Mutational analysis of a minibinder against a small CPxCG-related zinc finger protein

Target, the small CPxCG-related zinc finger protein from Halobacteriales: MDCATCGGDTLLVSAPDLGAYLPGEPETVSVCRSCLSVAPAETEPTDDRTAVAALSTGLPDDPDTALALALFVTLCESLALYRSEIEVLVERIERAGVDPLSALDYLQEDPALDLALDVERRRHQLVQLLD

Starting binder, 94 residues: NRRRRRRLSKSQRRIEMSELISEAYEFIAKLKSGQELSEQEEFILKKLMERAQEFLELNPEDVGDLIEALKELAEALEEGGYRPFAERIRRILQ

Folding the sequences together gives this model.
Amino acid sequence: MDCATCGGDTLLVSAPDLGAYLPGEPETVSVCRSCLSVAPAETEPTDDRTAVAALSTGLPDDPDTALALALFVTLCESLALYRSEIEVLVERIERAGVDPLSALDYLQEDPALDLALDVERRRHQLVQLLD
Amino acid sequence: NRRRRRRLSKSQRRIEMSELISEAYEFIAKLKSGQELSEQEEFILKKLMERAQEFLELNPEDVGDLIEALKELAEALEEGGYRPFAERIRRILQ
């Protein structure tokens, strides 16, 4: 139940649509309440997906979009490894009406969160990638 | 959107290569310390090999540092008991 990235508490939610991005194609993922890191979980979900959207007012209310954004934050730690996955997630997030770069800026400033991602540096890299 | 994925600037190309090299040396250090790779680390290693292969196919110039890092990684993988991964890297480098 502890986040492998920062040691924080995690939510366990059903997210089979994110399985392709994670080892083992999991049906359940953990989402860190503090750093938003998404990881595979081998247990049944214990939390409603709406709890993810509630972690920050900077996350969209739609749970699917909130999960996609959390995964986007996670994969941006290794942008070179996940370039194509990030592009797909960006398109998905934008279709839901959310600007992922603006969302990153907001999440970085949210005192409820403590992102491991260097948002300022990654933002510049993402602008170059998507331009 | 595929247009943007295939049209890296020179500066973005160097950044991507540098990150791939850094990931490779992180694995090399872990393997040389005698540590076993977790399931998550094997997944990340497979992603690294996929990205490195794509990068080398699209960027034939100035890739010597990446090639050297991948050669060292293959040797570390073989010594660590991960011969199938080492062979995959060697095929990428052919």

The site comprises the largely helical target segment from Ser78 to Glu85, a helical stretch from Arg121 to Leu129, and a patch around Pro23 and Pro40. The binder faces it with its first two helices. All structures are computed, and whether a mutation strengthens, weakens or maintains binding is likewise calculated, not measured. Each design derives from the baseline, the best design so far, and is compared with it. Target residues are labelled as such, and all others belong to the binder.

Design 1. Lysine stands in place of Arg5, which lies near the like-charged target Arg83, and valine in place of Ile44, which grazes target Leu81 and Tyr82. In this binder, the pair reduces predicted binding. No reliable bound arrangement emerges, so contacts cannot show which mutation is responsible. The starting binder remains the baseline.

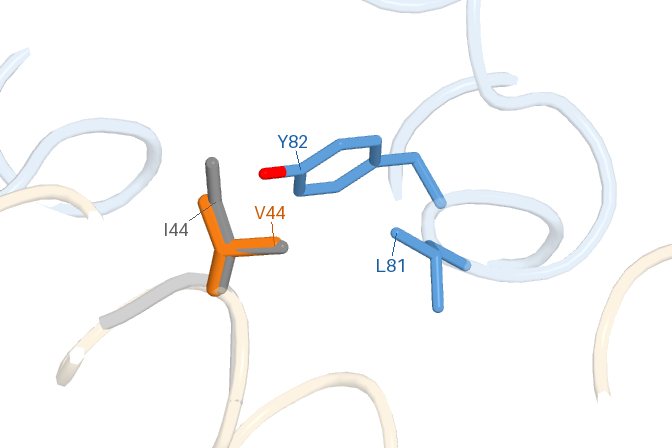
Valine in place of Ile44, overlaid on the baseline pose near target Leu81 and Tyr82, with the old side chain gray, the new one orange and target residues blue. Each close-up shows one of several predicted models, with close polar atoms joined by dashes; some don't hold up in repeat predictions, and the text doesn't count them.

Design 2. Helix 1 takes methionine in place of both Arg5, near target Arg83, and Glu16, which rests against target Ala80. Relative to the baseline, the mutations are predicted to favor complex formation. Met16 contacts target Ala80 and Leu129, while Met5 only brushes target Glu87. Gln12 and Ile15 gain contacts around target Gln128 and Leu129, although Glu19 loses its hydrogen bond to target Gln125. A better nonpolar match at position 16 and relief of repulsion at position 5 may both contribute. Both methionines are carried forward.

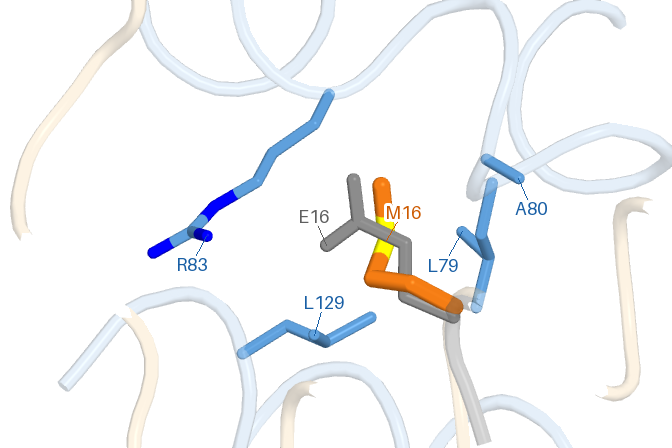
Methionine in place of Glu16, with target Leu79, Ala80, Arg83 and Leu129.

Design 3. Helix 2 carries alanine in place of Lys47, which lies against target Tyr82 and forms a salt bridge with target Glu85, and lysine in place of Leu48, which contacts target Leu81. With the binder so modified, its computed affinity falls sharply. The complex cannot be modelled with confidence. Removing an ion pair and putting charge beside a leucine are both plausible causes, and neither mutation is kept.

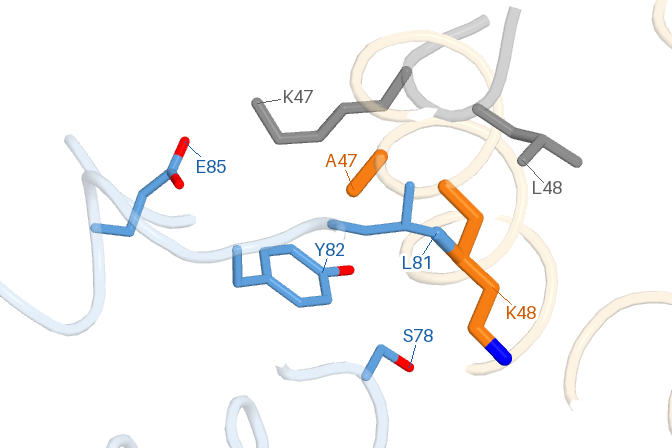
Alanine in place of Lys47 and lysine in place of Leu48, with target Leu81, Tyr82 and Glu85.

Design 4. This design has isoleucine in place of Met5, methionine in place of both Leu8 and Leu20, and alanine in place of Phe43. Met5 and Leu8 skim target Glu87 and Arg83, respectively, while Leu20 meets target Ala80 and Phe43 meets target Pro23. The predicted consequence is that binding worsens greatly. No dependable pose is found. Lost nonpolar packing at position 20 or 43 may be responsible, but the effects cannot be separated. The baseline stands.

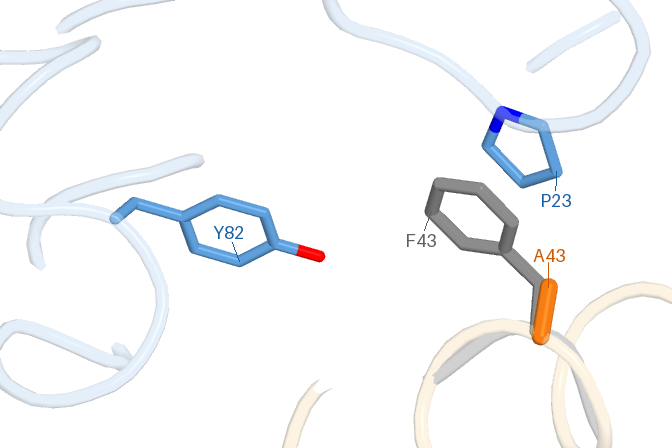
Alanine in place of Phe43, overlaid on the baseline pose near target Pro23 and Tyr82.

Design 5. The mutations are tyrosine in place of Ile15, threonine in place of Met16 and aspartate in place of Glu19. Ile15 lies against target Gln125, Gln128 and Leu129, Met16 spans target Ala80 and Leu129, and Glu19 touches target Ala80 while pairing with target Arg121 and Arg122. In this binder, the combination reduces modelled binding. Tyr15 retains only target Gln125, and Thr16 scarcely reaches target Ala80. Asp19 preserves the salt bridges and Arg51 gains one with target Glu85, so diminished packing is the likelier cause. The mutations are dropped.

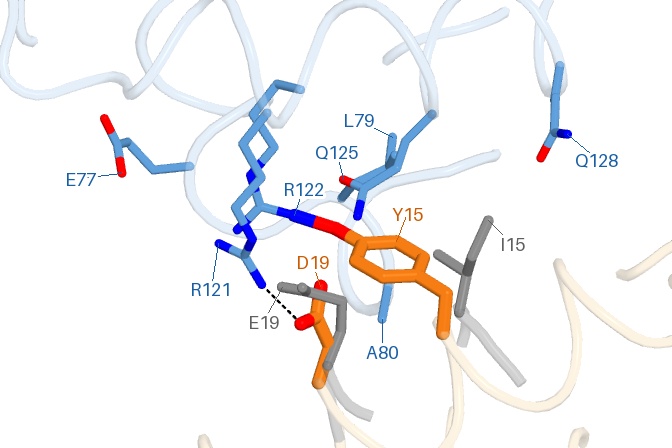
Aspartate in place of Glu19 and tyrosine in place of Ile15, with target Ala80, Arg121, Arg122 and Gln125.

Design 6. The sole mutation is lysine in place of Met16, which contacts target Ala80 and Leu129. Relative to the baseline, it is predicted to disfavor complex formation strongly. The binder's placement becomes uncertain. Lysine resembles methionine in length, so its charge probably suits this nonpolar patch poorly, consistent with the designs bearing glutamate or threonine here. Met16 stays.

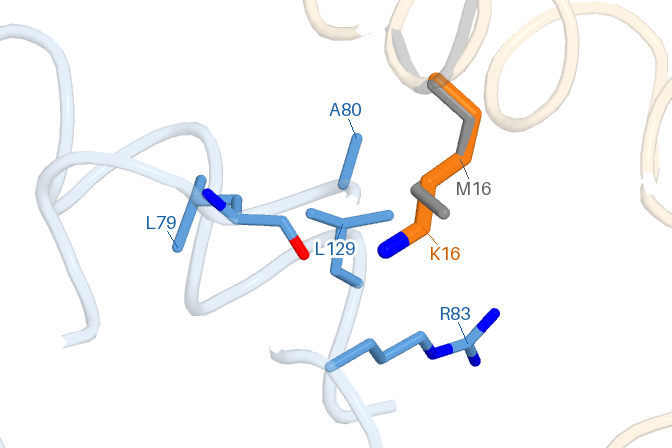
Lysine in place of Met16, overlaid on the baseline pose near target Leu79, Ala80, Arg83 and Leu129.

Design 7. Asparagine appears in place of Ser11, alanine in place of Ile15, lysine in place of Glu19 and glutamate in place of Gln40. Ser11 grazes target Gln128, Ile15 covers target Gln125, Gln128 and Leu129, Glu19 pairs with target Arg121 and Arg122, and Gln40 contacts target Pro23. Through these mutations, the binder's expected affinity falls steeply. No trustworthy complex results. Lys19 may repel the target arginines and Ala15 may leave a gap, though neither is tested alone. The baseline is unchanged.

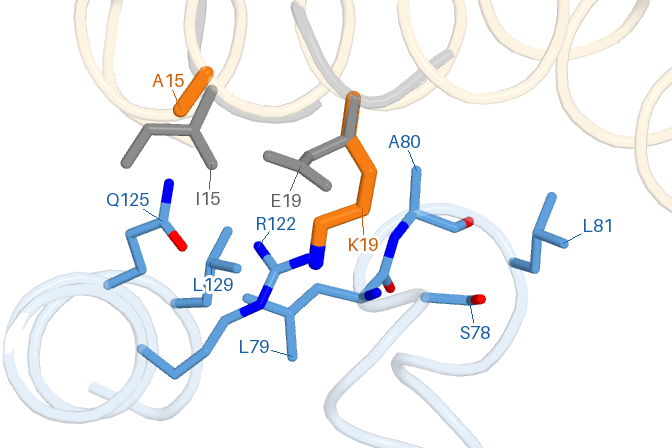
Lysine in place of Glu19 and alanine in place of Ile15, overlaid on the baseline pose near target Ala80, Arg122, Gln125 and Leu129.

Design 8. Lysine stands in place of Leu20, which rests on target Ala80, and tyrosine in place of Glu23, which hydrogen-bonds to target Ser78 and contacts target Leu81. The computed consequence is that binding worsens. Tyr23 maintains those interactions, but Lys20 hardly reaches target Ala80, and Ile15 loses target Gln128 and Leu129. These losses appear to outweigh new packing by Met5 and a salt bridge from Arg3 to target Glu94. Neither mutation is retained.

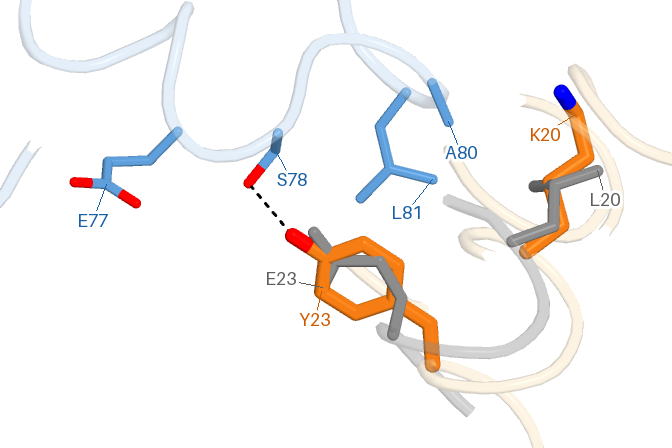
Tyrosine in place of Glu23 and lysine in place of Leu20, with target Ser78, Ala80 and Leu81.

Design 9. Serine is introduced in place of Glu19, which touches target Ala80 and forms salt bridges with target Arg121 and Arg122. In this binder, the mutation boosts predicted binding. Ser19 gives up the salt bridges, stays against target Ala80, and hydrogen-bonds to the backbone of target Leu79 and Ala80. A small hydroxyl group probably fits here with a lower cost of shedding water than a charged group. Ser19 joins the baseline.

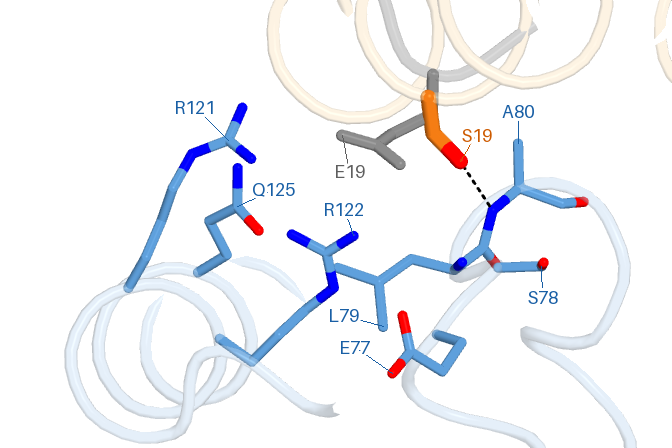
Serine in place of Glu19, with target Leu79, Ala80, Arg121 and Arg122.

Design 10. This design has valine in place of Ser11, glutamate in place of Ser18 and arginine in place of Lys47. Ser11 now hydrogen-bonds to target Gln128, Ser18 has no consistent partner, and Lys47 engages target Tyr82 and Glu85. Relative to the baseline, the set seems to favor complex formation in the calculations. Val11 lies against target Gln128, and Glu18 just reaches target Arg121. Arg47 keeps the lysine's contacts while adding packing and a hydrogen bond to the backbone at target Leu81. Its guanidinium group may help by serving several partners, though the credit cannot be apportioned. All three are carried forward.

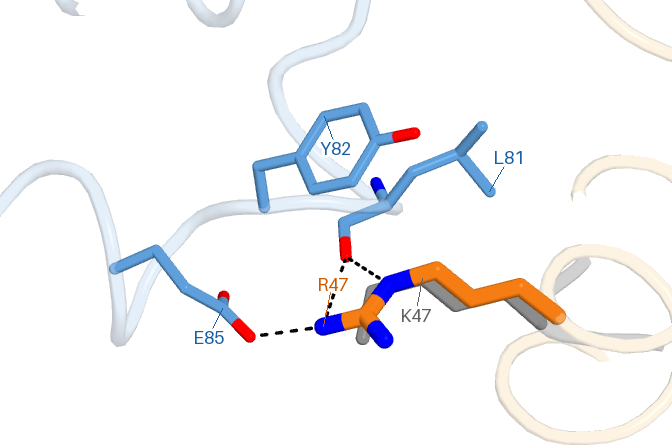
Arginine in place of Lys47, with target Leu81, Tyr82 and Glu85.

Design 11. Isoleucine stands in place of Leu20, which contacts target Ala80. With this modification, the binder's predicted affinity falls sharply. The modelling settles on no clear pose. Branching next to the backbone may disturb the helix or its close fit to the target, but no contacts are available to confirm this. Leu20 is retained.

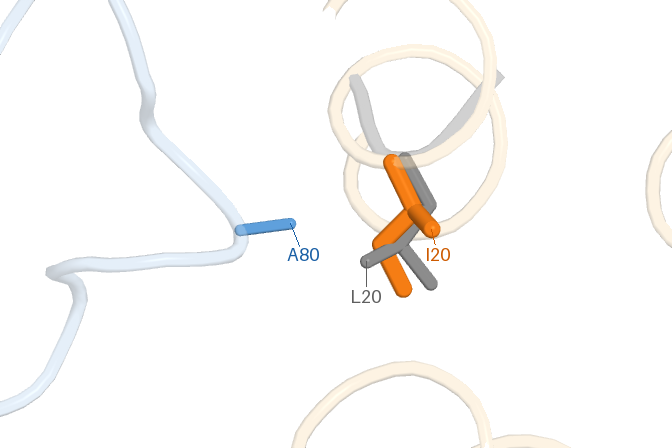
Isoleucine in place of Leu20, overlaid on the baseline pose near target Ala80.

Design 12. The mutations are aspartate in place of Arg4, glycine in place of Arg7 and tyrosine in place of Gln40. Neither arginine has a persistent contact, and Gln40 now rests against target Pro40. The modelled consequence is that binding roughly holds. Tyr40 spans target Pro23 and Pro40, while Asp4 forms hydrogen bonds with target Arg83 and Ser84 but approaches the like-charged target Glu85. That repulsion, or glycine's low helix propensity, may offset the added contacts. The baseline stands.

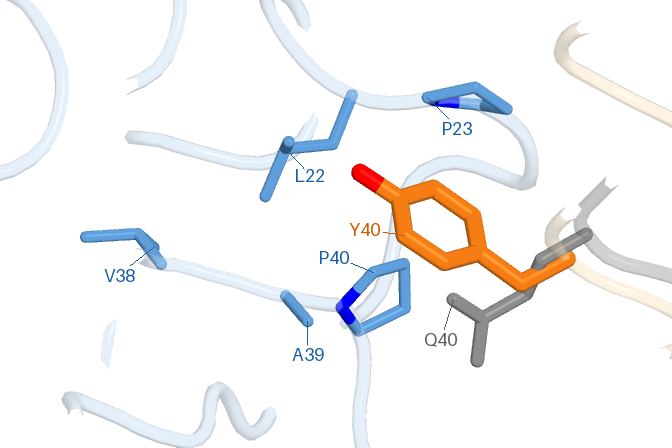
Tyrosine in place of Gln40, with target Leu22, Pro23 and Pro40.

Design 13. Tyrosine is introduced in place of Leu20, the neighbor of target Ala80. In this binder, the mutation greatly reduces computed binding. Tyr20 contacts both target Ala80 and Leu81, so the contacts do not explain the loss. Together with the other replacements here, it suggests a requirement for leucine's particular size and shape. Leu20 again stays.

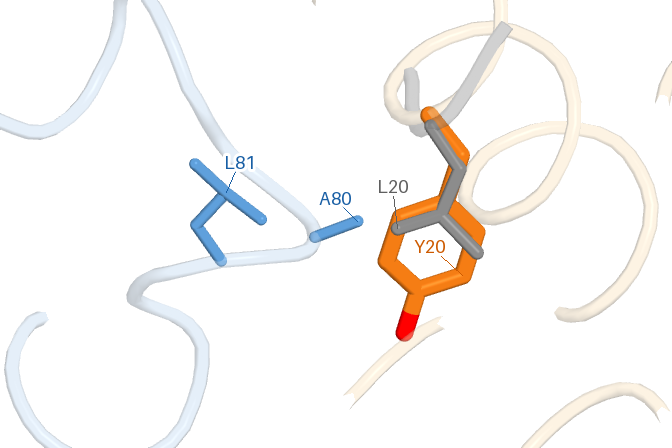
Tyrosine in place of Leu20, with target Ala80 and Leu81.

Design 14. Alanine appears in place of Leu8, tyrosine in place of Gln40, valine in place of Ile44 and lysine in place of Arg51. Leu8 grazes target Arg83, Gln40 contacts target Pro40, Ile44 brushes target Leu81 and Tyr82, and Arg51 lies against target Leu81. Relative to the baseline, the set is predicted to favor complex formation. Tyr40 covers target Pro23 and Pro40, Val44 remains peripheral, and Lys51 keeps target Leu81. Ala8 has no lasting contact, while Gln12 gains a hydrogen bond to target Arg83. Aromatic rings suit proline, but Tyr40 brings no net gain in design 12, so the accompanying mutations probably matter. All four enter the baseline.

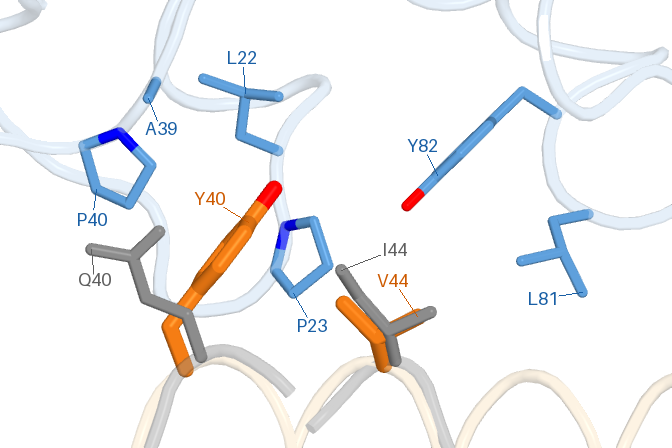
Tyrosine in place of Gln40 and valine in place of Ile44, with target Pro23, Pro40, Leu81 and Tyr82.

Design 15. Serine stands in place of Arg3, which has no stable contact with the target. With the binder thus altered, its expected affinity holds about steady. Ser3 also lacks a partner, suggesting that this position contributes little to the interface. The mutation is not adopted.

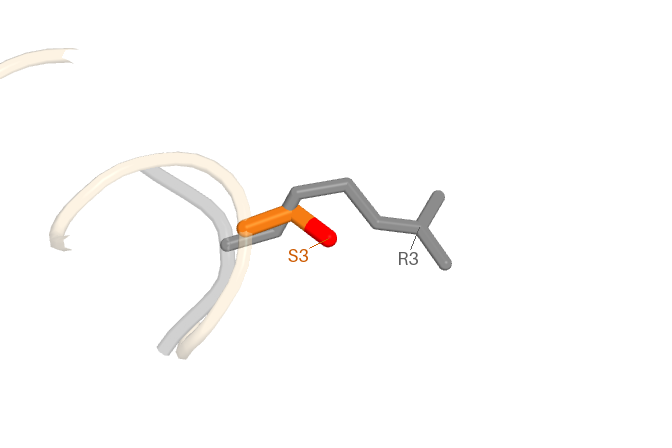
Serine in place of Arg3, with no target residue near enough to draw.

Design 16. Asparagine is introduced in place of Gln12, which hydrogen-bonds to target Arg83 and the backbone of target Gln128 and lies against target Leu129. The predicted consequence is that binding worsens greatly. Asn12 preserves the packing but loses the hydrogen bonds. Being one methylene shorter, it presumably cannot bridge the two target segments. Gln12 is kept.

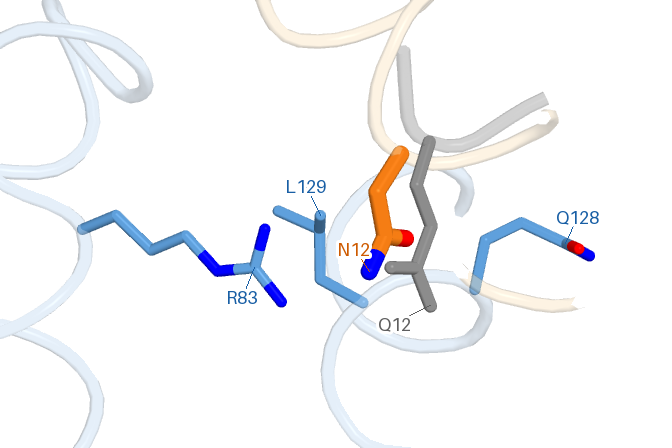
Asparagine in place of Gln12, with target Arg83, Gln128 and Leu129.

Design 17. Leucine stands in place of Phe43, which rests on target Pro23. In this binder, the mutation boosts predicted binding. Leu43 meets the same proline, so the contacts leave the gain unexplained. A medium-sized aliphatic side chain may fit this loop more comfortably than a ring while supplying bulk that alanine lacks. Leu43 is adopted.

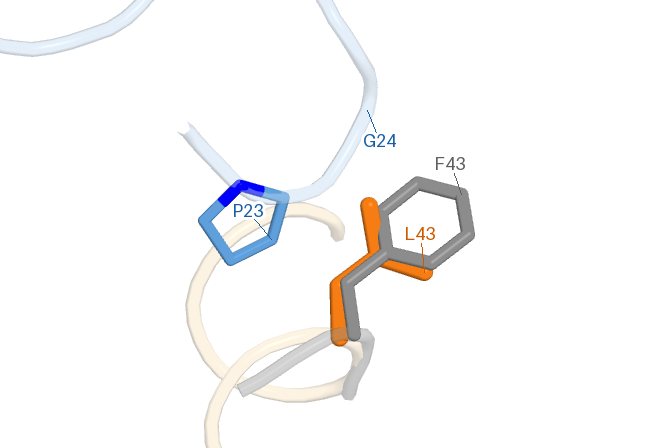
Leucine in place of Phe43, with target Pro23 and Gly24.

Design 17 is the best overall, with a confidently modelled interface and far better predicted binding than the starting binder.

Final sequence: NRRRMRRASKVQRRIMMESLISEAYEFIAKLKSGQELSEYEELVLKRLMEKAQEFLELNPEDVGDLIEALKELAEALEEGGYRPFAERIRRILQ

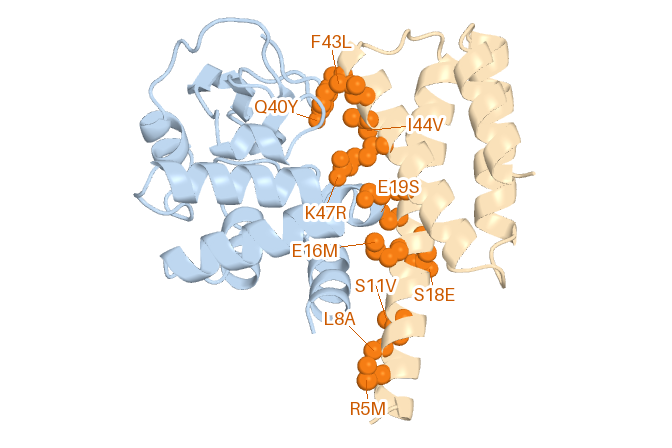
The whole final complex, with the target pale blue, the binder pale orange and side chains that differ from the start as orange spheres.

The predictions favor a binder that surrounds target Ala80, Leu81 and Leu129 with well-fitted nonpolar groups and hydrogen-bonds to the nearby backbone. On helix 1, single mutations support glutamine at position 12 to bridge target Arg83 and Gln128, nonpolar methionine at 16, a small serine at 19 for the backbone of target Leu79 and Ala80, and leucine specifically at 20. Val11 and Ile15 against target Gln128, Glu18 paired with target Arg121, and Glu23 beside target Ser78 complete this face, though they are tested only in combinations.

On helix 2, the predictions prefer leucine to phenylalanine at position 43. Combined mutations also support an aromatic Tyr40 across target Pro23 and Pro40, a positive Arg47 by target Tyr82 and Glu85, and Leu48 and Lys51 against target Leu81. The calculations argue against lysine at position 16, a shorter amide at 12, and isoleucine or tyrosine at 20. Less directly, they disfavor lysine at 19, 20 or 48 and truncation to alanine at 15, 43 or 47. Close fit appears to matter more to predicted binding than added contacts or salt bridges alone.